# Nanobody design against an HK97 gp10 family phage protein

The binder covers a largely helical surface of its target, an HK97 gp10 family phage protein from Carnobacteriaceae. One helical stretch lies near the N-terminus and another leads to the C-terminus. Together they present a mixture of charged, polar and aliphatic side chains to the binder, a 119-residue nanobody.

Target sequence, possibly one domain of the protein: MVKFQLNAQESERIEQAMARIPEESERMVNDVLKSKGVKKAIESIVGFMPISDRKKAHAKLSNPLKQNMINLGFEITPKPRFGYLVFPNDGIGRSNPVKQQFFENGLEKVTDSILDDVVLALEEASNKALGN

Starting nanobody: QVQLVESGGGLVQAGGSLRLSCTASGRTSSINSMAWFRQAPGKEREFLATVLWKNGLTYYMDSVKGRFTISRDKGKNTVYLQMDSLKPEDTAVYYCTARELTPDITDYWGQGTQVTVSS

The two are predicted to dock like this:
């Protein structure tokens, strides 16, 4: 089973920002990842999907990915009917001579942006605490 | 060490505008975010707005959203607070802050600048 993950705990900035508000920080990170982060990741991955193959173009327009939220992170996988997307992504089979890596490249492109959204939310919460 | 100096405070009539500046000096390369606070006499310190240094993302408290704008100029190591539609209730000392998150969390505070809004 192929899955592509973001884990916010691997970011030193996020770890330090969470330490400022330990009571709420885990919930806040999870809320940002669910409301903003995973959406950015899915949109970026779909944006990297090729359109040169009729089957791939159809998948791209058909909401082909699902998310699984985990604590302080998420996973993205193809929906069952789009499980064949692993072949062009990994360069498997005669029709796919080159790894497209749209899952990896799509997630990598937006990872810093997603983590920045999380940091901003943690900063606003900790600053509210300093002001009150 | 980071030093913060606010400027741009003063007396302004209600409905007027004022732009505060805060310049960071010293070892500024690790600044993660900068923010503005204020404190009126006899009241608790109030958070107003913050900006992430790297990408300019901003957050505003509801009390100032729409009237105040935070921005930064990375080349000058300066954060600004543009304050429009000022009200007597905005009278306070305004403080600039900077936060480093790595390697250790450190908050730096300016000395504050007085803003007085007259009726």
């Amino acid at each position: 089973m192929v899955k592509f993950q973001l884990n916010a705990q691997e970011s030193e900035r996020i770890e330090q920002a969470m330490a400022r508000i330990p009571e709420e920080s885990e919930r806040m990170v999870n809320d940002v990842l669910k409301s903003k982060g995973v959406k950015k990741a899915i949109e970026s991955i779909v944006g990297f999907m090729p359109i040169s193959d009729r089957k791939k173009a159809h998948a791209k327009l058909s909401n082909p990915l699902k998310q699984n939220m985990i604590n302080l992170g998420f996973e993205i996988t193809p929906k069952p009917r789009f499980g064949y997307l692993v072949f062009p992504n990994d360069g498997i089979g005669r029709s796919n001579p080159v790894k497209q890596q749209f899952f990896e490249n799509g997630l990598e492109k937006v990872t810093d942006s997603i983590l920045d959204d999380v940091v901003l939310a943690l900063e606003e919460a900790s600053n509210k605490a300093l002001g009150n | 060490q980071v030093q913060l100096v606010e400027s741009g405070g003063g007396l302004v009539q209600a409905g007027g505008s004022l732009r505060l500046s805060c310049t960071a000096s010293g070892r500024t390369s690790s600044i993660n975010s900068m923010a503005w606070f204020r404190q009126a006499p006899g009241k608790e310190r109030e958070f107003l707005a913050t900006v992430l240094w790297k990408n300019g993302l901003t957050y505003y408290m509801d009390s100032v959203k729409g009237r105040f704008t935070i921005s930064r100029d990375k080349g000058k190591n300066t954060v600004y607070l543009q304050m429009d539609s000022l009200k007597p209730e905005d009278t306070a000392v305004y403080y600039c802050t900077a936060r480093e998150l790595t390697p250790d969390i450190t908050d730096y505070w300016g000395q504050g600048t007085q803003v007085t809004v007259s009726s």

None of these nanobodies has been made or assayed, and all structures and outcomes are computed. Numbering runs sequentially along each chain and follows no antibody scheme. Each trial mutates the baseline, meaning the best design so far, and is compared with it.

## Trial 1: S33H

S33H, in CDR1, sharply decreases predicted affinity. The baseline serine hydrogen-bonds to the target's E123, whereas the histidine variant cannot be placed reliably on the target. Histidine can also donate a hydrogen bond, but its ring may be too bulky for this spot. S33 stays.

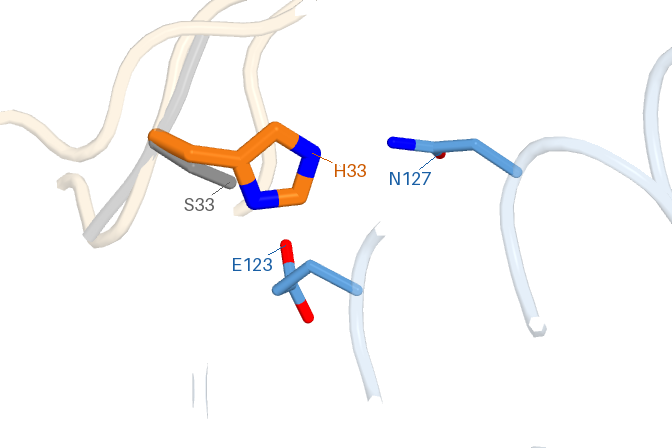
S33H overlaid on the baseline pose near target E123 and N127, with the old side chain in gray, the new one in orange and target residues in blue. Throughout, dashed lines are the polar contacts of just the one model drawn; only those that persist from model to model count as bonds in the text.

## Trial 2: D107Y

The CDR3 mutation D107Y is computed to be strongly unfavorable. Aspartate forms a salt bridge with the target's R20, and with tyrosine the binding geometry becomes uncertain. Trading a compact, negatively charged partner for a large neutral ring is a plausible cause. The baseline keeps D107.

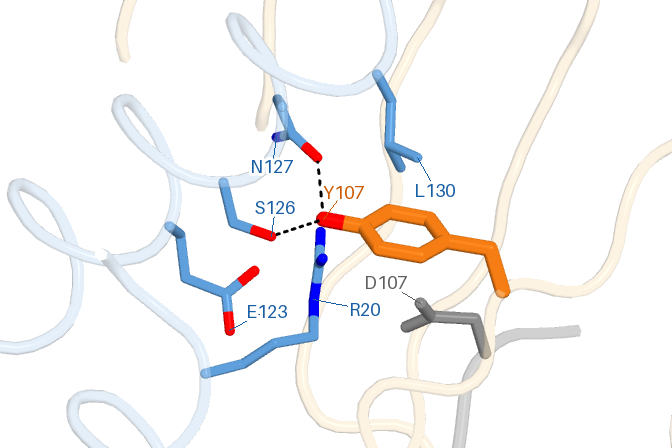
D107Y with target R20, E123, S126, N127 and L130.

## Trial 3: Y59G

With Y59G, in CDR2, predicted affinity rises. Tyrosine lies against the target's L120, E124 and K128 and hydrogen-bonds to K128, while glycine only grazes L120 and E124. Elsewhere, binder L52 gains contact with target V119 and binder L57 with target L120, although CDR3 loses some packing against target E12 and Q16.

Removing the ring may let CDR2 settle more comfortably onto the helix's hydrophobic residues. A side chain with good-looking contacts can still carry a net cost. Y59G enters the baseline.

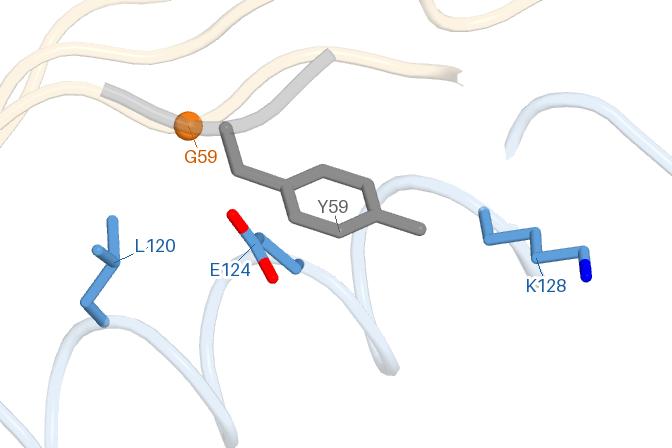
Y59G with target L120, E124 and K128.

## Trial 4: L57N/G59Y

L57N/G59Y, both in CDR2, makes the modelled interface deteriorate markedly. Leucine 57 rests on the target's D116 and L120, but asparagine only brushes D117 and L120. The restored tyrosine packs against target E124 and K128 and hydrogen-bonds to both, and binder I105 regains contact with target Q16.

These gains do not make up for the loss. Trial 3 already favors glycine over tyrosine, and the polar residue at 57 may add a cost by giving up hydrophobic packing. Neither mutation is kept.

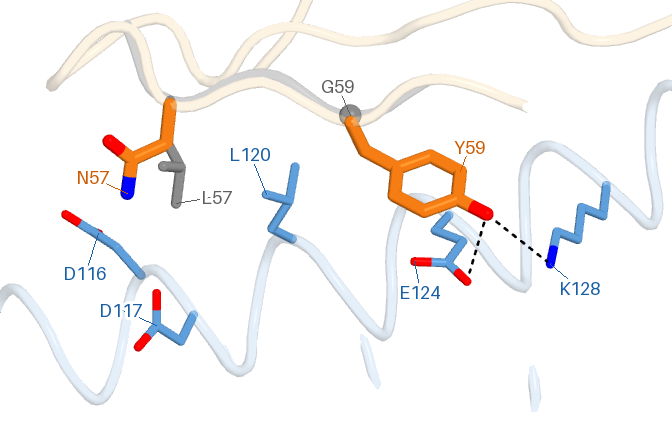
L57N/G59Y with target D116, D117, L120, E124 and K128.

## Trial 5: R99I

R99I, in CDR3, is predicted to impair binding severely. Arginine makes a salt bridge with the target's E123 and hydrogen bonds to S126 and N127, and it packs against target R20 despite their shared charge. The isoleucine variant has no dependable pose. A short hydrocarbon side chain cannot supply those polar interactions, which likely matter more than any relief from repulsion. R99 remains.

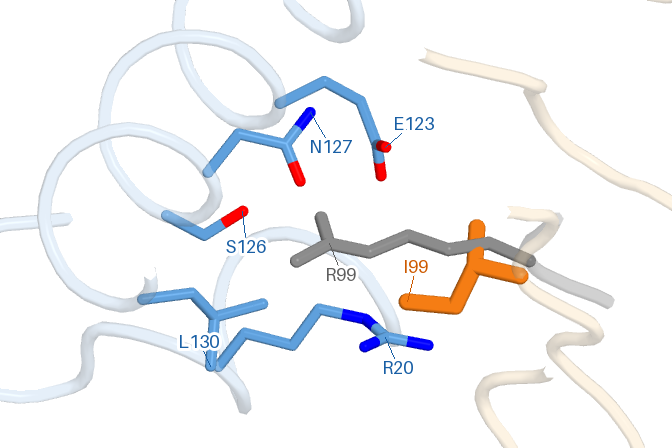
R99I superposed on the baseline pose, with target R20, E123, S126, N127 and L130.

## Trial 6: G59P

Predicted affinity falls with G59P in CDR2. Proline turns glycine's faint contact with the target's L120 and E124 into real packing. Binder K54 also comes to rest on target D116, but binder L52 loses target V119.

That last contact is also absent in the starting design with tyrosine, suggesting that bulk at 59 keeps CDR2 from its preferred fit. Proline may strain the backbone as well. Glycine is retained.

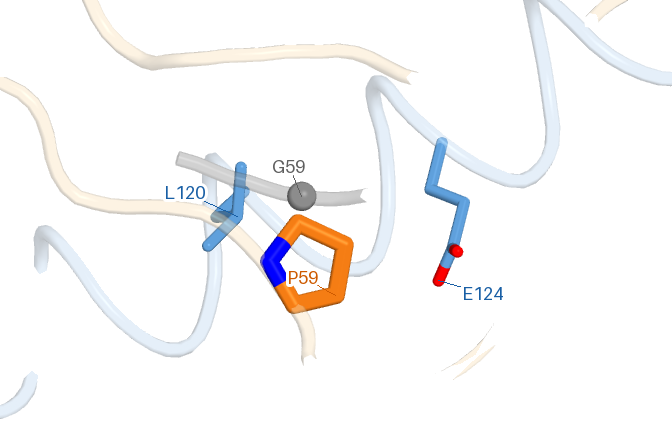
G59P with target L120 and E124.

## Trial 7: S33L/L101F

Combining S33L in CDR1 with L101F in CDR3 causes a large decrease in predicted affinity. In the baseline, S33 hydrogen-bonds to the target's E123 and L101 lies against its R13. The double mutant's position on the target is unresolved. Leucine cannot replace the serine's hydrogen bond, and its size echoes the histidine of trial 1, but phenylalanine could also contribute. Both are dropped.

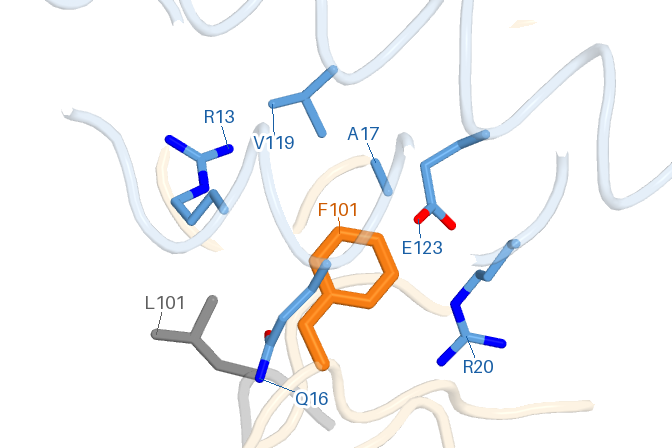
L101F overlaid on the baseline pose, with target R13, Q16, A17, R20, V119 and E123.

## Trial 8: I105L

The modelled interface improves with I105L in CDR3. Isoleucine packs on the target's R20 and makes a backbone hydrogen bond with it. Leucine keeps both interactions and extends to target Q16 and A19, while binder L101 gains contact with target E12 and Q16.

The two side chains are isomers, so shape is the likely explanation. Leucine branches farther from the backbone and seems to lie better along this helix. I105L joins Y59G in the baseline.

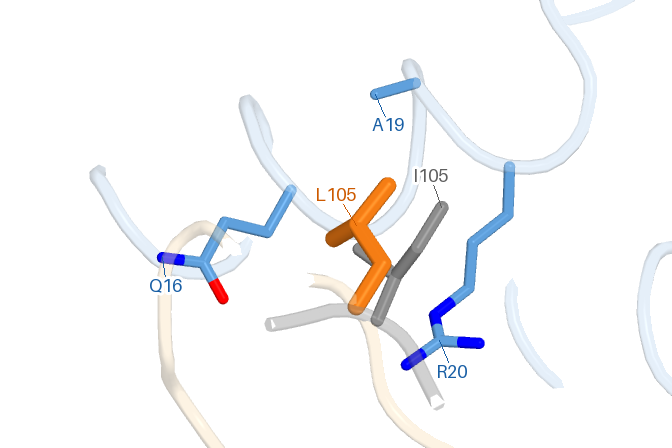
I105L with target Q16, A19 and R20.

## Trial 9: N55H/L57V

The CDR2 pair N55H/L57V is computed to be favorable. Histidine preserves asparagine's hydrogen bond to the target's D116 and adds packing against D112 and D116. Valine stays on D116 but gives up leucine's packing on target L120. Binder K54 also gains contact with target R13.

The ring may cover the acidic patch more fully, and the smaller valine may leave it room, but their separate contributions are unknown. Both are carried forward.

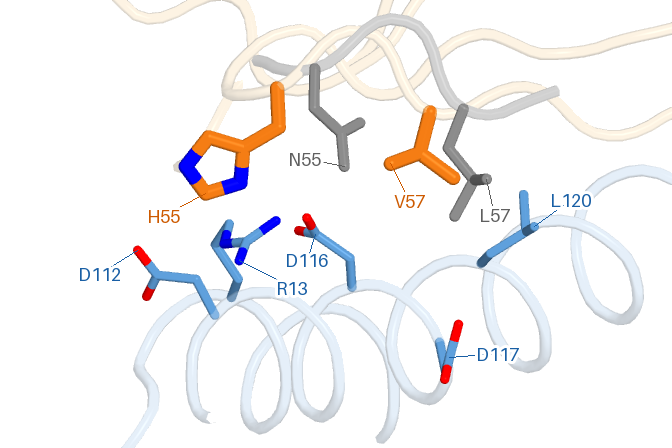
N55H/L57V with target R13, D112, D116, D117 and L120.

## Trial 10: H55N/V57N

Predicted affinity decreases when CDR2 carries H55N/V57N. Asparagine 55 still hydrogen-bonds to and packs on the target's D116, but loses histidine's reach to D112. Asparagine 57 merely skims target D116 and L120, where valine sits firmly on D116. In the framework, binder E44 loses contact with target N132.

As in trial 4, asparagine at 57 packs poorly, though it is again only one of two mutations. H55 and V57 stay.

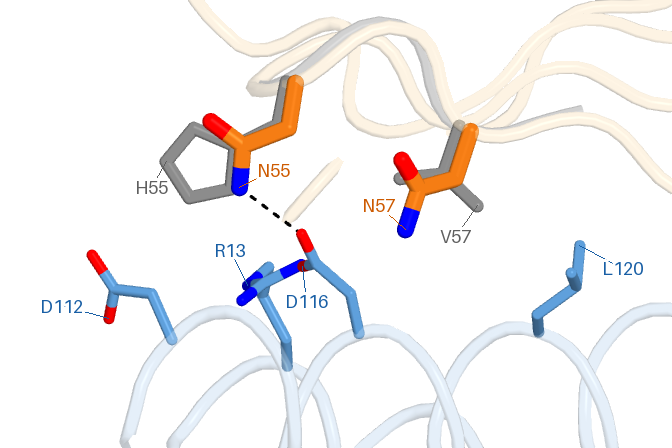
H55N/V57N with target R13, D112, D116 and L120.

## Trial 11: T58V

T58V, in CDR2, leaves predicted affinity essentially unchanged. Threonine and valine have similar shapes, and each makes only marginal contact with the target's L120, so the hydroxyl probably matters little here. The contact between binder E44 and target N132 disappears without evident cost. The baseline keeps T58.

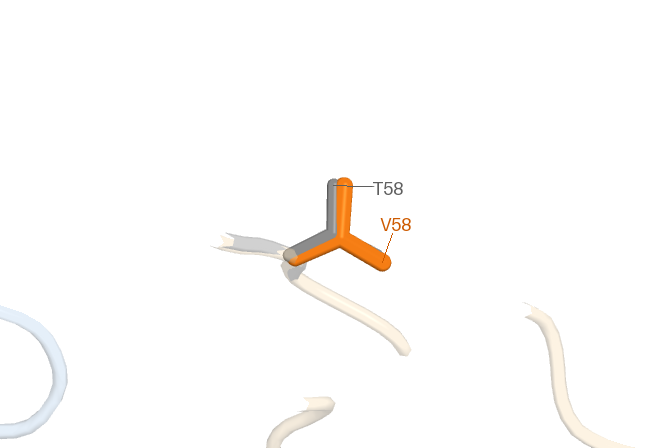
T58V, with no target residue near enough to be drawn.

## Trial 12: L101E

The CDR3 mutation L101E is predicted to impair binding. Leucine spreads across the target's E12, R13 and Q16. Glutamate loses that packing and puts a negative charge near E12, without forming a salt bridge to R13. Binder N32 also loses target R13, and binder E44 loses target N132.

Repulsion and lost packing probably both count: even a charged patch can suit a hydrophobic partner that rests on the carbon portions of its side chains. L101 is retained.

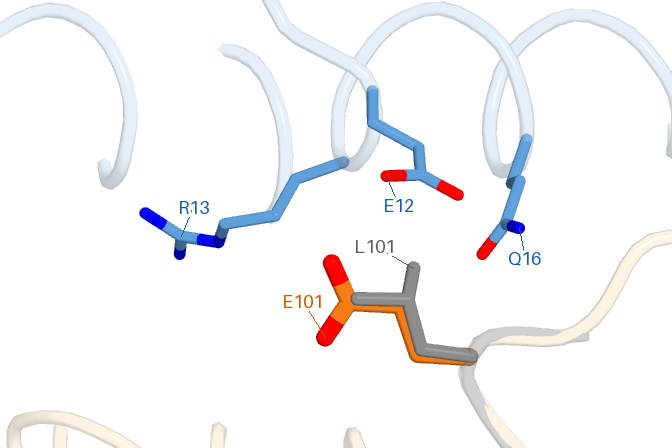
L101E with target E12, R13 and Q16.

## Trial 13: A35L/L101G

With A35L in CDR1 and L101G in CDR3, predicted affinity falls steeply. The baseline alanine just reaches the target's N127, and L101 covers target E12, R13 and Q16. No trustworthy binding mode emerges for the variant. Leucine may crowd position 35, and glycine removes the side chain that packs at 101, so either could be responsible. Neither is adopted.

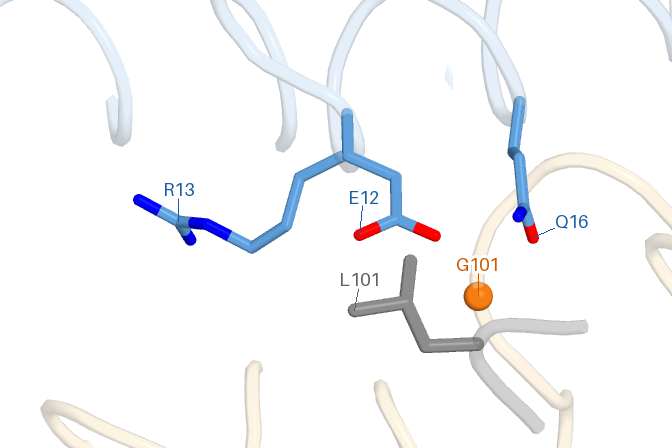
L101G superposed on the baseline pose, with target E12, R13 and Q16.

## Trial 14: R99T

R99T, in CDR3, is computed to be highly unfavorable. The model no longer settles on a clear pose without the arginine that links the target's E123, S126 and N127. Threonine is polar yet fares poorly, as isoleucine does, which suggests that this position needs arginine's reach, its positive charge or both. R99 stays.

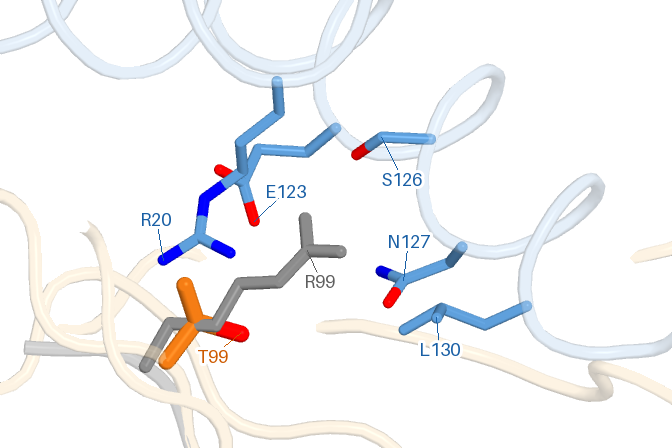
R99T overlaid on the baseline pose, with target R20, E123, S126, N127 and L130.

## Trial 15: L52F/D107E

The modelled interface deteriorates greatly with L52F in CDR2 and D107E in CDR3. Baseline L52 nestles against the target's D116, V119, L120 and E123, while D107 pairs with target R20 and packs on L130. The variant's placement is too uncertain to assign contacts. Both mutations preserve chemical character but add size, so a tight fit at either site may be disrupted. Both are discarded.

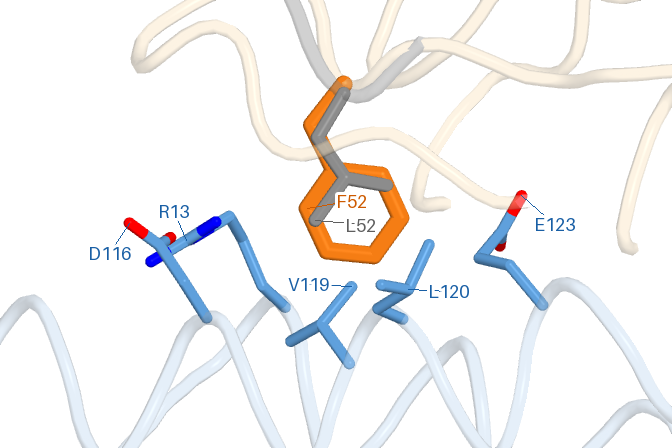
L52F superposed on the baseline pose, with target R13, D116, V119, L120 and E123.

## The resulting design

The best design is the one from trial 9, carrying N55H/L57V/Y59G/I105L. Its predicted affinity is far higher than the starting nanobody's, and its interface is modelled with confidence.

Final sequence: QVQLVESGGGLVQAGGSLRLSCTASGRTSSINSMAWFRQAPGKEREFLATVLWKHGVTGYMDSVKGRFTISRDKGKNTVYLQMDSLKPEDTAVYYCTARELTPDLTDYWGQGTQVTVSS

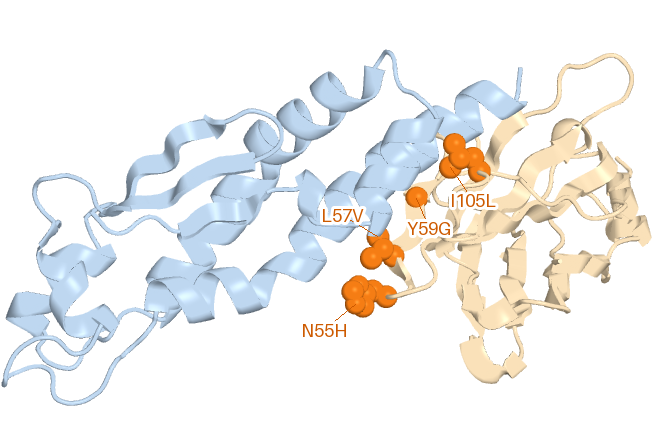
The whole final complex, with the target in pale blue, the binder in pale orange and side chains that differ from the start as orange spheres.

## What this target wants from a binder

The predictions favor a polar core with a small hydrogen-bond donor at binder position 33 and a long, positive arginine at 99, both engaging target E123. Next to these, aspartate at 107 pairs with target R20.

Around that core, they favor aliphatic packing: leucine at 52 against target V119 and L120, and leucines at 101 and 105 along the target helix from E12 to R20. In CDR2, histidine at 55 and valine at 57 together suit the target's D112 and D116 patch, and glycine is preferred at 59. Framework residues F37, R45, F47 and M61 cover the target's C-terminal end in the model, though no trial varies them.

The predictions argue against shortening R99, enlarging S33, or placing tyrosine at 107, glutamate at 101, or tyrosine or proline at 59. Asparagine at 57, leucine at 35, phenylalanine at 52 or 101, glycine at 101 and glutamate at 107 appear only in unfavorable pairs, so the case against each is less certain.